Designing a minibinder against a DUF434 protein

The chemical problem at this site is to cover a mixed surface, where leucine and phenylalanine side chains lie among acidic and basic ones. Burying nonpolar groups can pay, but stripping water from a charge without supplying a partner is costly. The target is a DUF434 domain-containing protein, or possibly one domain of it, from unclassified Theionarchaea. However plausible they look, all the structures and binding effects here are computed, not measured.

Target sequence: MSLHEASKDLKHLLNRGYNKTSALTFVCNHYQLEQKDRHFLARAVFADELVSTISEKRLPIEEIQGKDVTVDGFNVLITVEAVLKNEAILCDDSVVRDTQGVFGKYKITETTEKALQEIFSLFKEYPPRTVTFYFDRQVSHSGDLCSTVRQHFPCETVNHVDLLLANLNKITATSDSILIQKLDYYVDIPFEILLSKNL

Starting binder, a helical design of 83 residues: NDDDDDAEEERRSRRSAYNELLKLLAEFFRYIFTKSDDGDDEEFQAYQRLFKKAFQAIRKDISPEEREKIIERFREEVRKFMR

Co-folded model of the target and the binder:
Amino acid sequence: MSLHEASKDLKHLLNRGYNKTSALTFVCNHYQLEQKDRHFLARAVFADELVSTISEKRLPIEEIQGKDVTVDGFNVLITVEAVLKNEAILCDDSVVRDTQGVFGKYKITETTEKALQEIFSLFKEYPPRTVTFYFDRQVSHSGDLCSTVRQHFPCETVNHVDLLLANLNKITATSDSILIQKLDYYVDIPFEILLSKNL
Amino acid sequence: NDDDDDAEEERRSRRSAYNELLKLLAEFFRYIFTKSDDGDDEEFQAYQRLFKKAFQAIRKDISPEEREKIIERFREEVRKFMR
């Protein structure tokens, strides 16, 4: 109940143009919410105008066929891992996101291989004209992951992945709402995996 | 280019239906996740399965009018459940 009421209050404040960080702090203090609930609200609740903007930029998976696509590598991989672990949610803007934060350095696990295979299978089912994965060079294992991905699709490690993706402005697989706002179109790969998994 | 026009109209119809189902699904997930536990997980799971079937149905080669009927039916069902 408190989380439900907090969600409604936060959405109201965001719709009035309040700064999200300030509104989140105020609402979380008012309802005495724990850090877990704060993380949920931060990821899941958006002003209606932003929801509309993000929705207009979304492409269904079948519309990437024959197009040039770029992949926000760690963002997509971590989110698909969350889907496979039942740790993902569908947010207010209809985008799938991880409910947990990544604390410390990124670790490759058994889920990582399964997540990559799910991602590769989707691109083989709905083949773009081009697909390039980008991993942030500063994140642990970026080189190893990129070597693995290169067995299936072009892949690069780069600095400042978000800046590169915004400048390329191709159809981009990402759940990062700030990046999405800088793009013409995005696709939600984790959503397609979530949909195929939840019978 | 009658084939091109038909293909574009078909794509537009699928995108519109897709976006409407996404909106309904996001409302449903938010309702479940923020609601205090009431203990009826079986009914929630039934609606999740209905959403998957709805997404599968609108992807089939059916008319735009049939897609719209599917969306309206699911909109009414979901909103009755959410009160």

Each mutant is made from, and compared with, the best design so far, called the incumbent. Mutated residues always belong to the binder, and their contact partners to the target.

1. What happens with Arg11 to Tyr and Phe29 to Leu, given that Arg11 grazes the target's Glu63 and Phe29 rests on Leu90? The modelled interaction gets weaker, so the starting design stays. Tyr11 hydrogen-bonds to Glu63, but Leu29 trades Leu90 for Asp92, and the binder shifts, pulling its Tyr18 and Leu22 off the target's Phe191. The lost nonpolar contact probably outweighs the new bond.

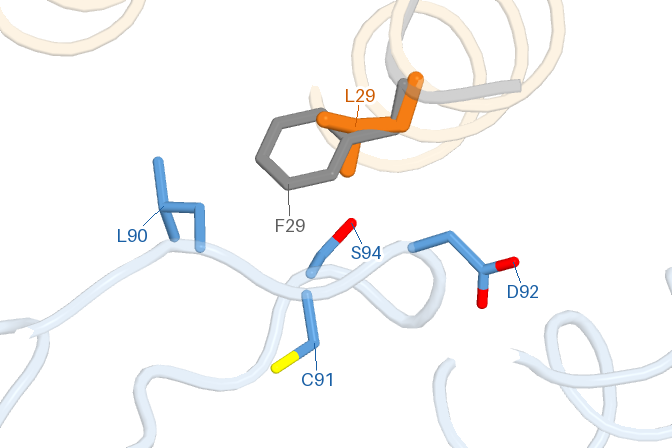
Phe29 to Leu near the target's Leu90 and Asp92, with the old binder laid onto the new pose; in close-ups the old side chain is gray, the new one orange and target residues blue. Only one of the repeated predictions is pictured each time, with dashes for its possible hydrogen bonds; only those that persist from model to model count as bonds in the text.

2. Arg30 forms a salt bridge with the target's Asp92 while close to the like-charged Lys11, and Phe55 covers Phe191 and Leu195. How do Arg30 to Tyr and Phe55 to Leu fare? This mutant is a poorer predicted binder and is dropped. Tyr30 only brushes Ser7, and Leu55 hardly reaches Leu195. The binder's Phe51 picks up Phe191 and Leu195, apparently without making up for the losses.

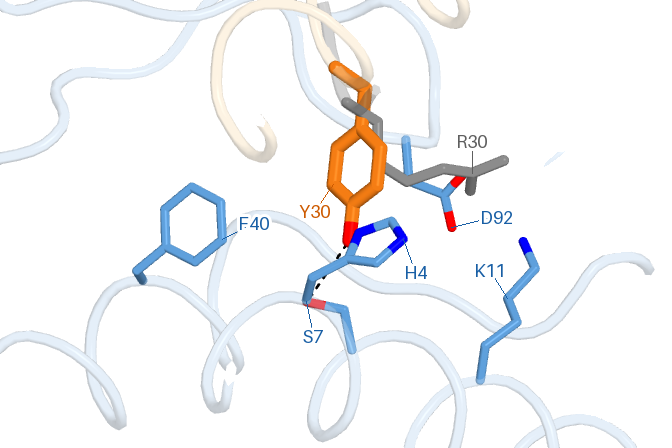
Arg30 to Tyr, with the target's Ser7, Lys11 and Asp92.

3. What about Arg30 to Ser, at the same position between the target's Asp92 and Lys11, with Phe81 to Tyr, away from the interface? Predicted binding is essentially unchanged, and the incumbent stands. Neither new residue has a lasting target contact. Losing the salt bridge may be offset by relief from Lys11, which makes Phe55 the likelier cause of the previous decline.

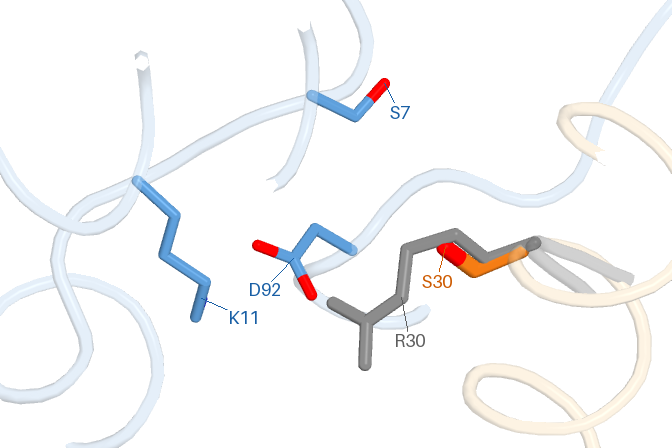
Arg30 to Ser, with the target's Ser7, Lys11 and Asp92.

4. Tyr18 lies on the target's Pro60 and Phe191 and hydrogen-bonds to Glu192, while Lys23 skims Ser94. What follows from Tyr18 to Phe and Lys23 to Leu? The pair is predicted to boost binding and is carried forward. Phe18 gives up the hydrogen bond, keeps Pro60 and Phe191, and adds Arg58; Leu23 lightly touches Val51, Asp92 and Ser94. Less polar side chains may be easier to bury here, though neither mutation can be credited alone.

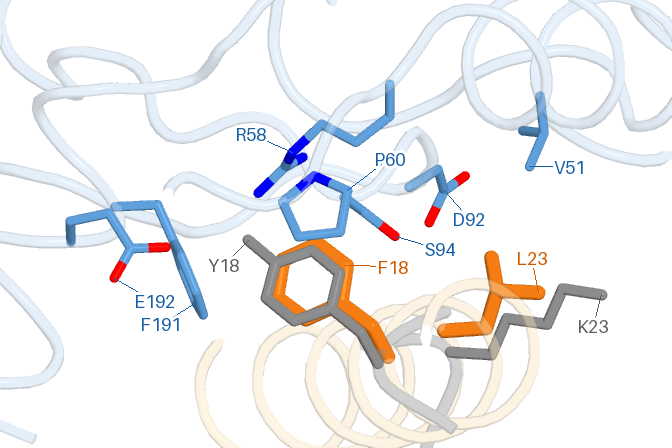
Tyr18 to Phe and Lys23 to Leu, with the target's Val51, Arg58, Pro60, Ser94, Phe191 and Glu192.

5. How does Arg11 to Tyr, at the edge of the target's Glu63, do alongside Phe33 to Val, whose old ring meets Phe40 and Ile89? Predicted binding is reduced, and the incumbent remains. Tyr11 again bonds to Glu63, but Val33 has no stable partner, probably being too short, and the binder's Phe18 loses Phe191. Tyr11, shared with the first mutant, may also be responsible.

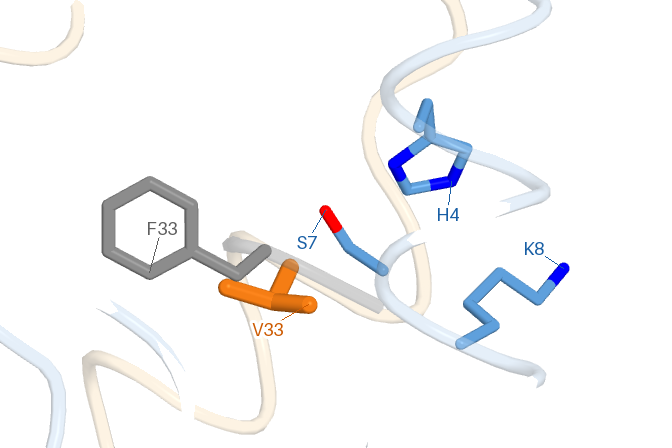
Phe33 to Val near the target's His4, Ser7 and Lys8, with the old binder laid onto the new pose.

6. Thr34 nestles against the target's Leu3, His4 and Phe40, hydrogen-bonding to His4, and Phe55 lies over Phe191 and Leu195. What do Thr34 to Arg and Phe55 to Trp do? The calculation strongly disfavors them, and both are discarded. Arg34 holds only His4, Trp55 makes merely glancing contacts, and the binder's Phe18 and Lys52 lose Phe191 and Leu195, respectively. Both replacements may be too bulky to seat properly.

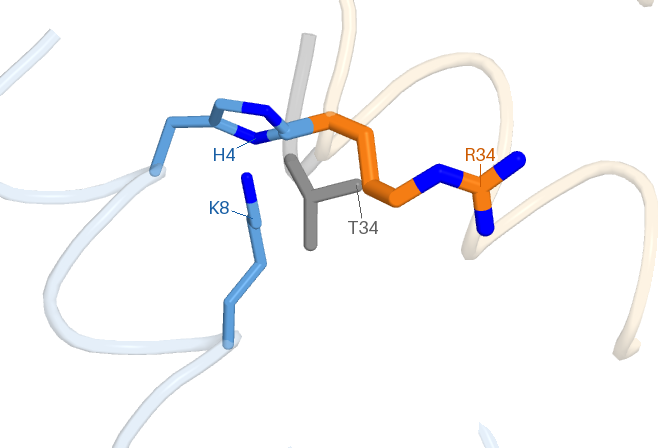
Thr34 to Arg near the target's His4 and Lys8, with the old binder laid onto the new pose.

7. What comes of Arg30 to Gln and Phe33 to Ile, where Arg30 pairs with the target's Asp92 and Phe33 touches Phe40 and Ile89? The modelled interaction stays about level, so neither is adopted. Gln30 leans on Asp92 without a salt bridge, and Ile33 keeps both nonpolar partners. Position 33 seems to need reach, which isoleucine has and valine lacks, more than an aromatic ring.

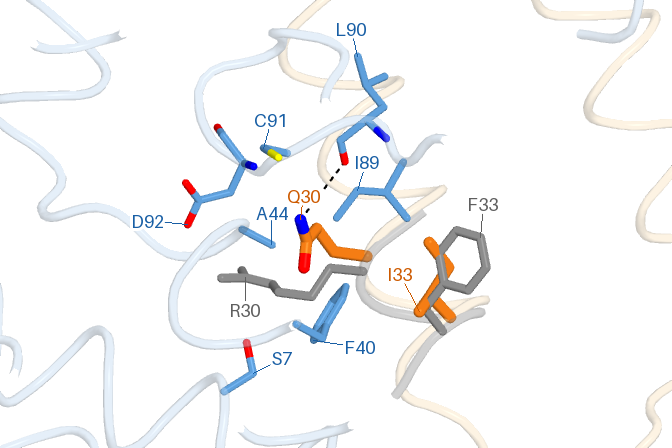
Arg30 to Gln and Phe33 to Ile, with the target's Phe40, Ile89 and Asp92.

8. Phe29 sits on the target's Leu90, and Gln48 is just within reach of Leu199. Where do Phe29 to Tyr and Gln48 to Phe lead? Predicted binding is improved, making this mutant the incumbent. Tyr29 spans Ile89 and Leu90, while Phe48 settles onto Leu194 and Leu195 in a target helix. Wider nonpolar coverage is the likely reason, with each mutation's share unknown.

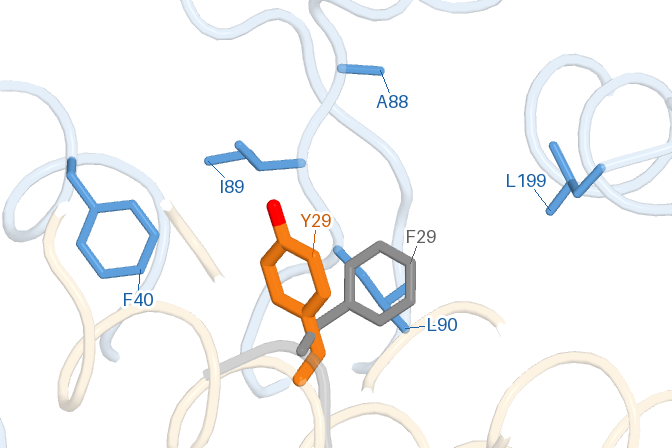
Phe29 to Tyr, with the target's Phe40, Ile89 and Leu90.

9. What is the effect of Leu25 to Phe and Arg59 to Val, when Leu25 bridges the target's Leu90 and Phe191, and Arg59 forms salt bridges with Glu62 and Glu192? The modelled interaction gets much weaker, and the incumbent is kept. Phe25 retains only Leu90, and Val59 scarcely meets Glu62. Poorer nonpolar fit and the loss of a positive charge beside the glutamates could both contribute.

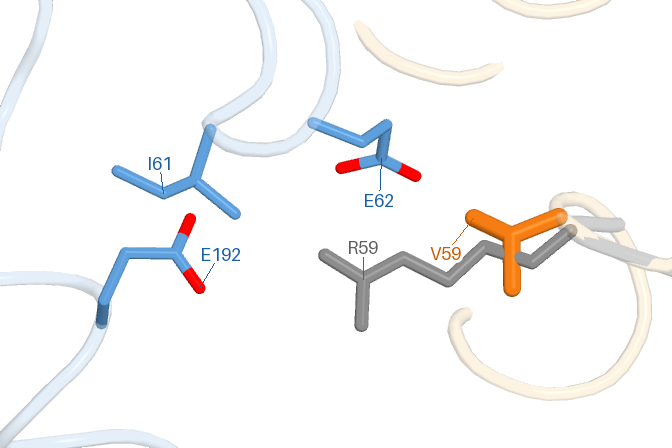
Arg59 to Val, with the target's Ile61, Glu62 and Glu192.

10. Next to Leu25, with its hold on the target's Leu90 and Phe191, Ala26 fits against Leu90, Asp92 and Ser94. How do Leu25 to Ile and Ala26 to Ile compare? They are predicted to diminish binding and are left behind. Ile25 loses Phe191, Ile26 meets Val51 instead of alanine's partners, and the binder moves, taking its Leu22 off Phe191. Branching close to the backbone may crowd this stretch of helix 1.

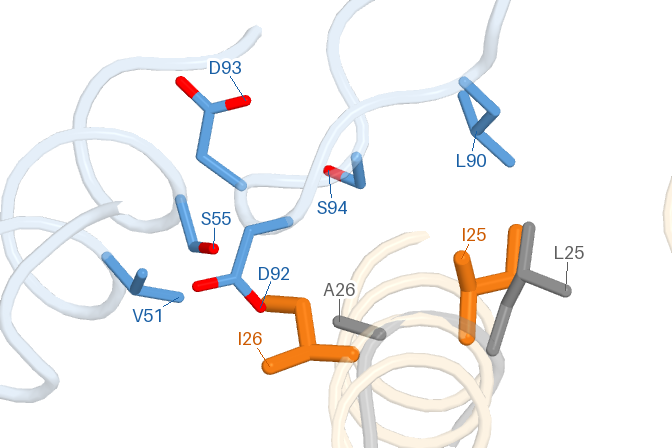
Ala26 to Ile and Leu25 to Ile near the target's Val51, Leu90, Asp92 and Ser94, with the old binder laid onto the new pose.

11. Asn19 hydrogen-bonds to the backbone of the target's Ser55, and Leu23 brushes Val51, Ser55, Asp92 and Ser94. What results from Asn19 to Tyr and Leu23 to Phe? The calculation has no clear preference, so the incumbent continues. Tyr19 lies against Arg58 and bonds to its backbone, and Phe23 rests on Ser55, but the binder's Ala26 loses Asp92 and Ser94. Gains and losses appear to cancel.

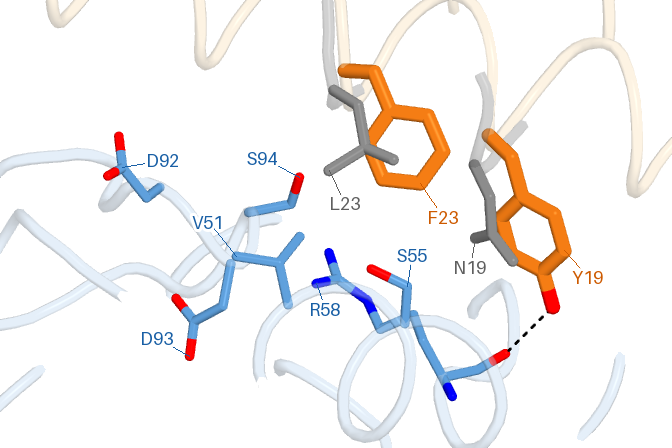
Leu23 to Phe and Asn19 to Tyr, with the target's Ser55, Arg58, Asp92 and Ser94.

12. What happens with Leu25 to Tyr, between the target's Leu90 and Phe191, plus Phe51 to Tyr, where the old ring has no persistent partner? This is a far poorer predicted binder and is set aside. Tyr51 reaches Leu195, but Tyr25 misses Phe191, and the binder's Ala26 loses Leu90 and Asp92. Phenylalanine, isoleucine and tyrosine at position 25 all forfeit Phe191, suggesting that leucine's shape matters, although each came with another mutation.

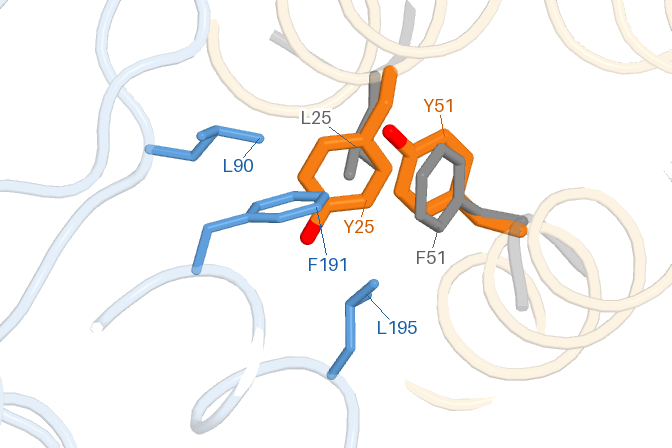
Leu25 to Tyr and Phe51 to Tyr, with the target's Leu90, Phe191 and Leu195.

13. Arg15 runs along the target's Leu59 and Pro60 and pairs with Glu63, while Tyr29 covers Ile89 and Leu90. How are Arg15 to Trp and Tyr29 to Lys received? They are disfavored by the calculation, leaving the incumbent in place. Trp15 spreads over Leu59, Pro60, Glu63 and Tyr185, and the binder's Arg11 takes over the salt bridge. Lys29, however, only grazes Leu90, and its charge probably suits that nonpolar strand poorly.

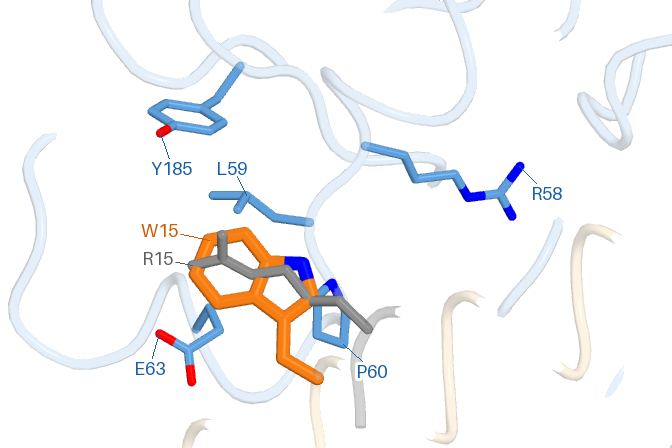
Arg15 to Trp, with the target's Leu59, Pro60, Glu63 and Tyr185.

14. What about Arg30 to Leu, where arginine now bonds to the target's Ser7 as well as Asp92, with Ile71 to Val, away from the target in helix 3? Predicted binding is about the same, and neither is retained. Leu30 turns to Phe40, and Val71 stays out of contact. As with serine and glutamine, the salt bridge looks dispensable, perhaps because the target's Lys11 repels arginine.

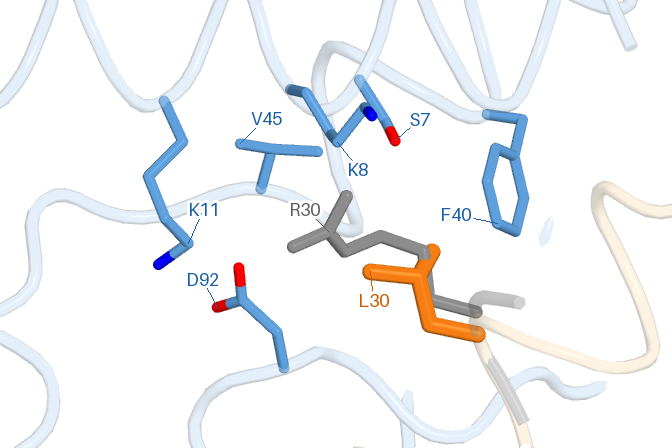
Arg30 to Leu, with the target's Ser7, Lys11, Phe40 and Asp92.

15. Arg15 engages the target's Leu59, Pro60 and Glu63, and Leu22 sits among Arg58, Ser94 and Phe191. What do Arg15 to Lys and Leu22 to Phe bring? Predicted binding is sharply reduced, so the incumbent holds. Lys15 keeps Leu59 and bonds to the Glu56 backbone but leaves Pro60 and Glu63, the latter passing to the binder's Arg11. Phe22 loses Ser94. The ring may be too large, though the contacts do not fully explain so steep a fall.

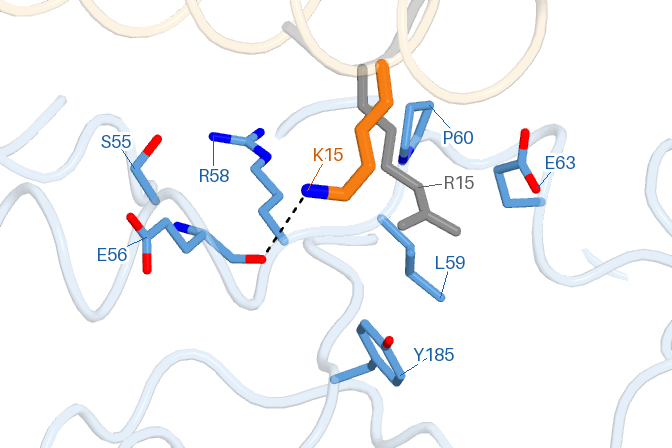
Arg15 to Lys, with the target's Glu56, Leu59, Pro60 and Glu63.

16. How do Leu22 to Ala and Arg59 to Lys fare, with Leu22 against the target's Arg58, Ser94 and Phe191, and Arg59 paired with Glu62 and Glu192? The modelled interaction gets stronger, and this mutant becomes the incumbent. Ala22 touches only Phe191, Lys59 rests on Glu62 and keeps that salt bridge, and the binder's Asn19 now lies against Arg58 and bonds to its backbone. The smaller residue may let helix 1 settle closer, but its effect cannot be separated from the lysine's.

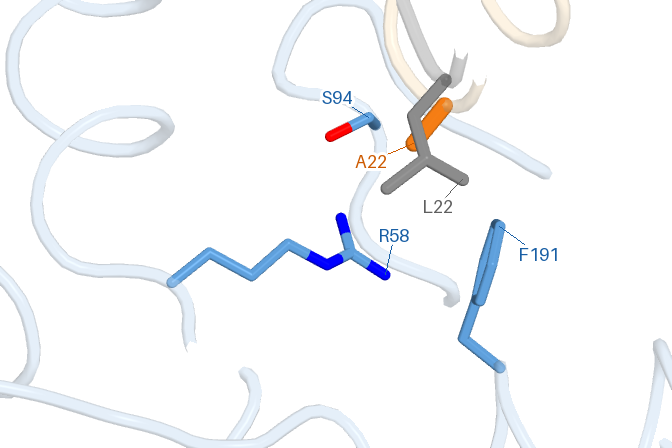
Leu22 to Ala, with the target's Arg58, Ser94 and Phe191.

That mutant is the best overall, a far better predicted binder than the start, with a confidently modelled interface. It carries Tyr18 to Phe, Leu22 to Ala, Lys23 to Leu, Phe29 to Tyr, Gln48 to Phe and Arg59 to Lys.

Final sequence: NDDDDDAEEERRSRRSAFNELALLLAEFYRYIFTKSDDGDDEEFQAYFRLFKKAFQAIKKDISPEEREKIIERFREEVRKFMR

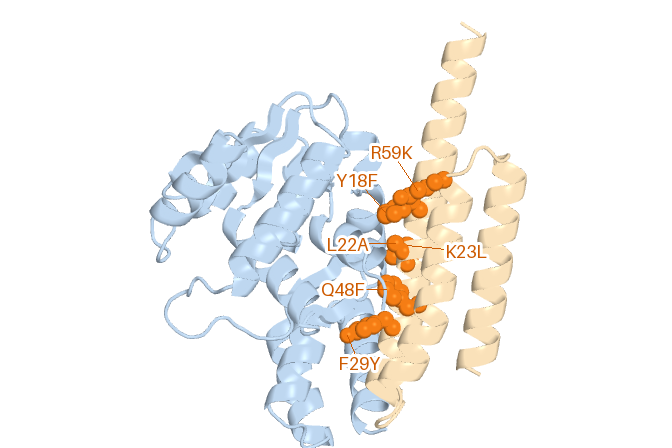
The whole final complex, with the target pale blue, the binder pale orange and side chains that differ from the start as orange spheres.

What does this target want? Because the mutations came in pairs, preferences at single positions are inferences. The predictions favor nonpolar coverage of the target's Phe191, Leu90 and Leu195. On binder helix 1, that means Phe18, a leucine at 25 bridging Leu90 and Phe191, an aromatic ring at 29, and small residues at 22 and 26. On helix 2, it means phenylalanines at 48 and 55.

Around this core, the predictions favor Arg15 beside the target's Glu63, a positive residue at 59 facing Glu62, and compact Thr34 against His4. Binder positions 19, 23 and 30 allow some variety, and isoleucine is tolerated at 33. The substitutions to avoid, by the same calculations, are added bulk at 22, 26 and 34, leucine or lysine at 29, valine at 33 or 59, tyrosine at 11, and any reshaping at 25 or 55 that loosens contact with the target's Phe191.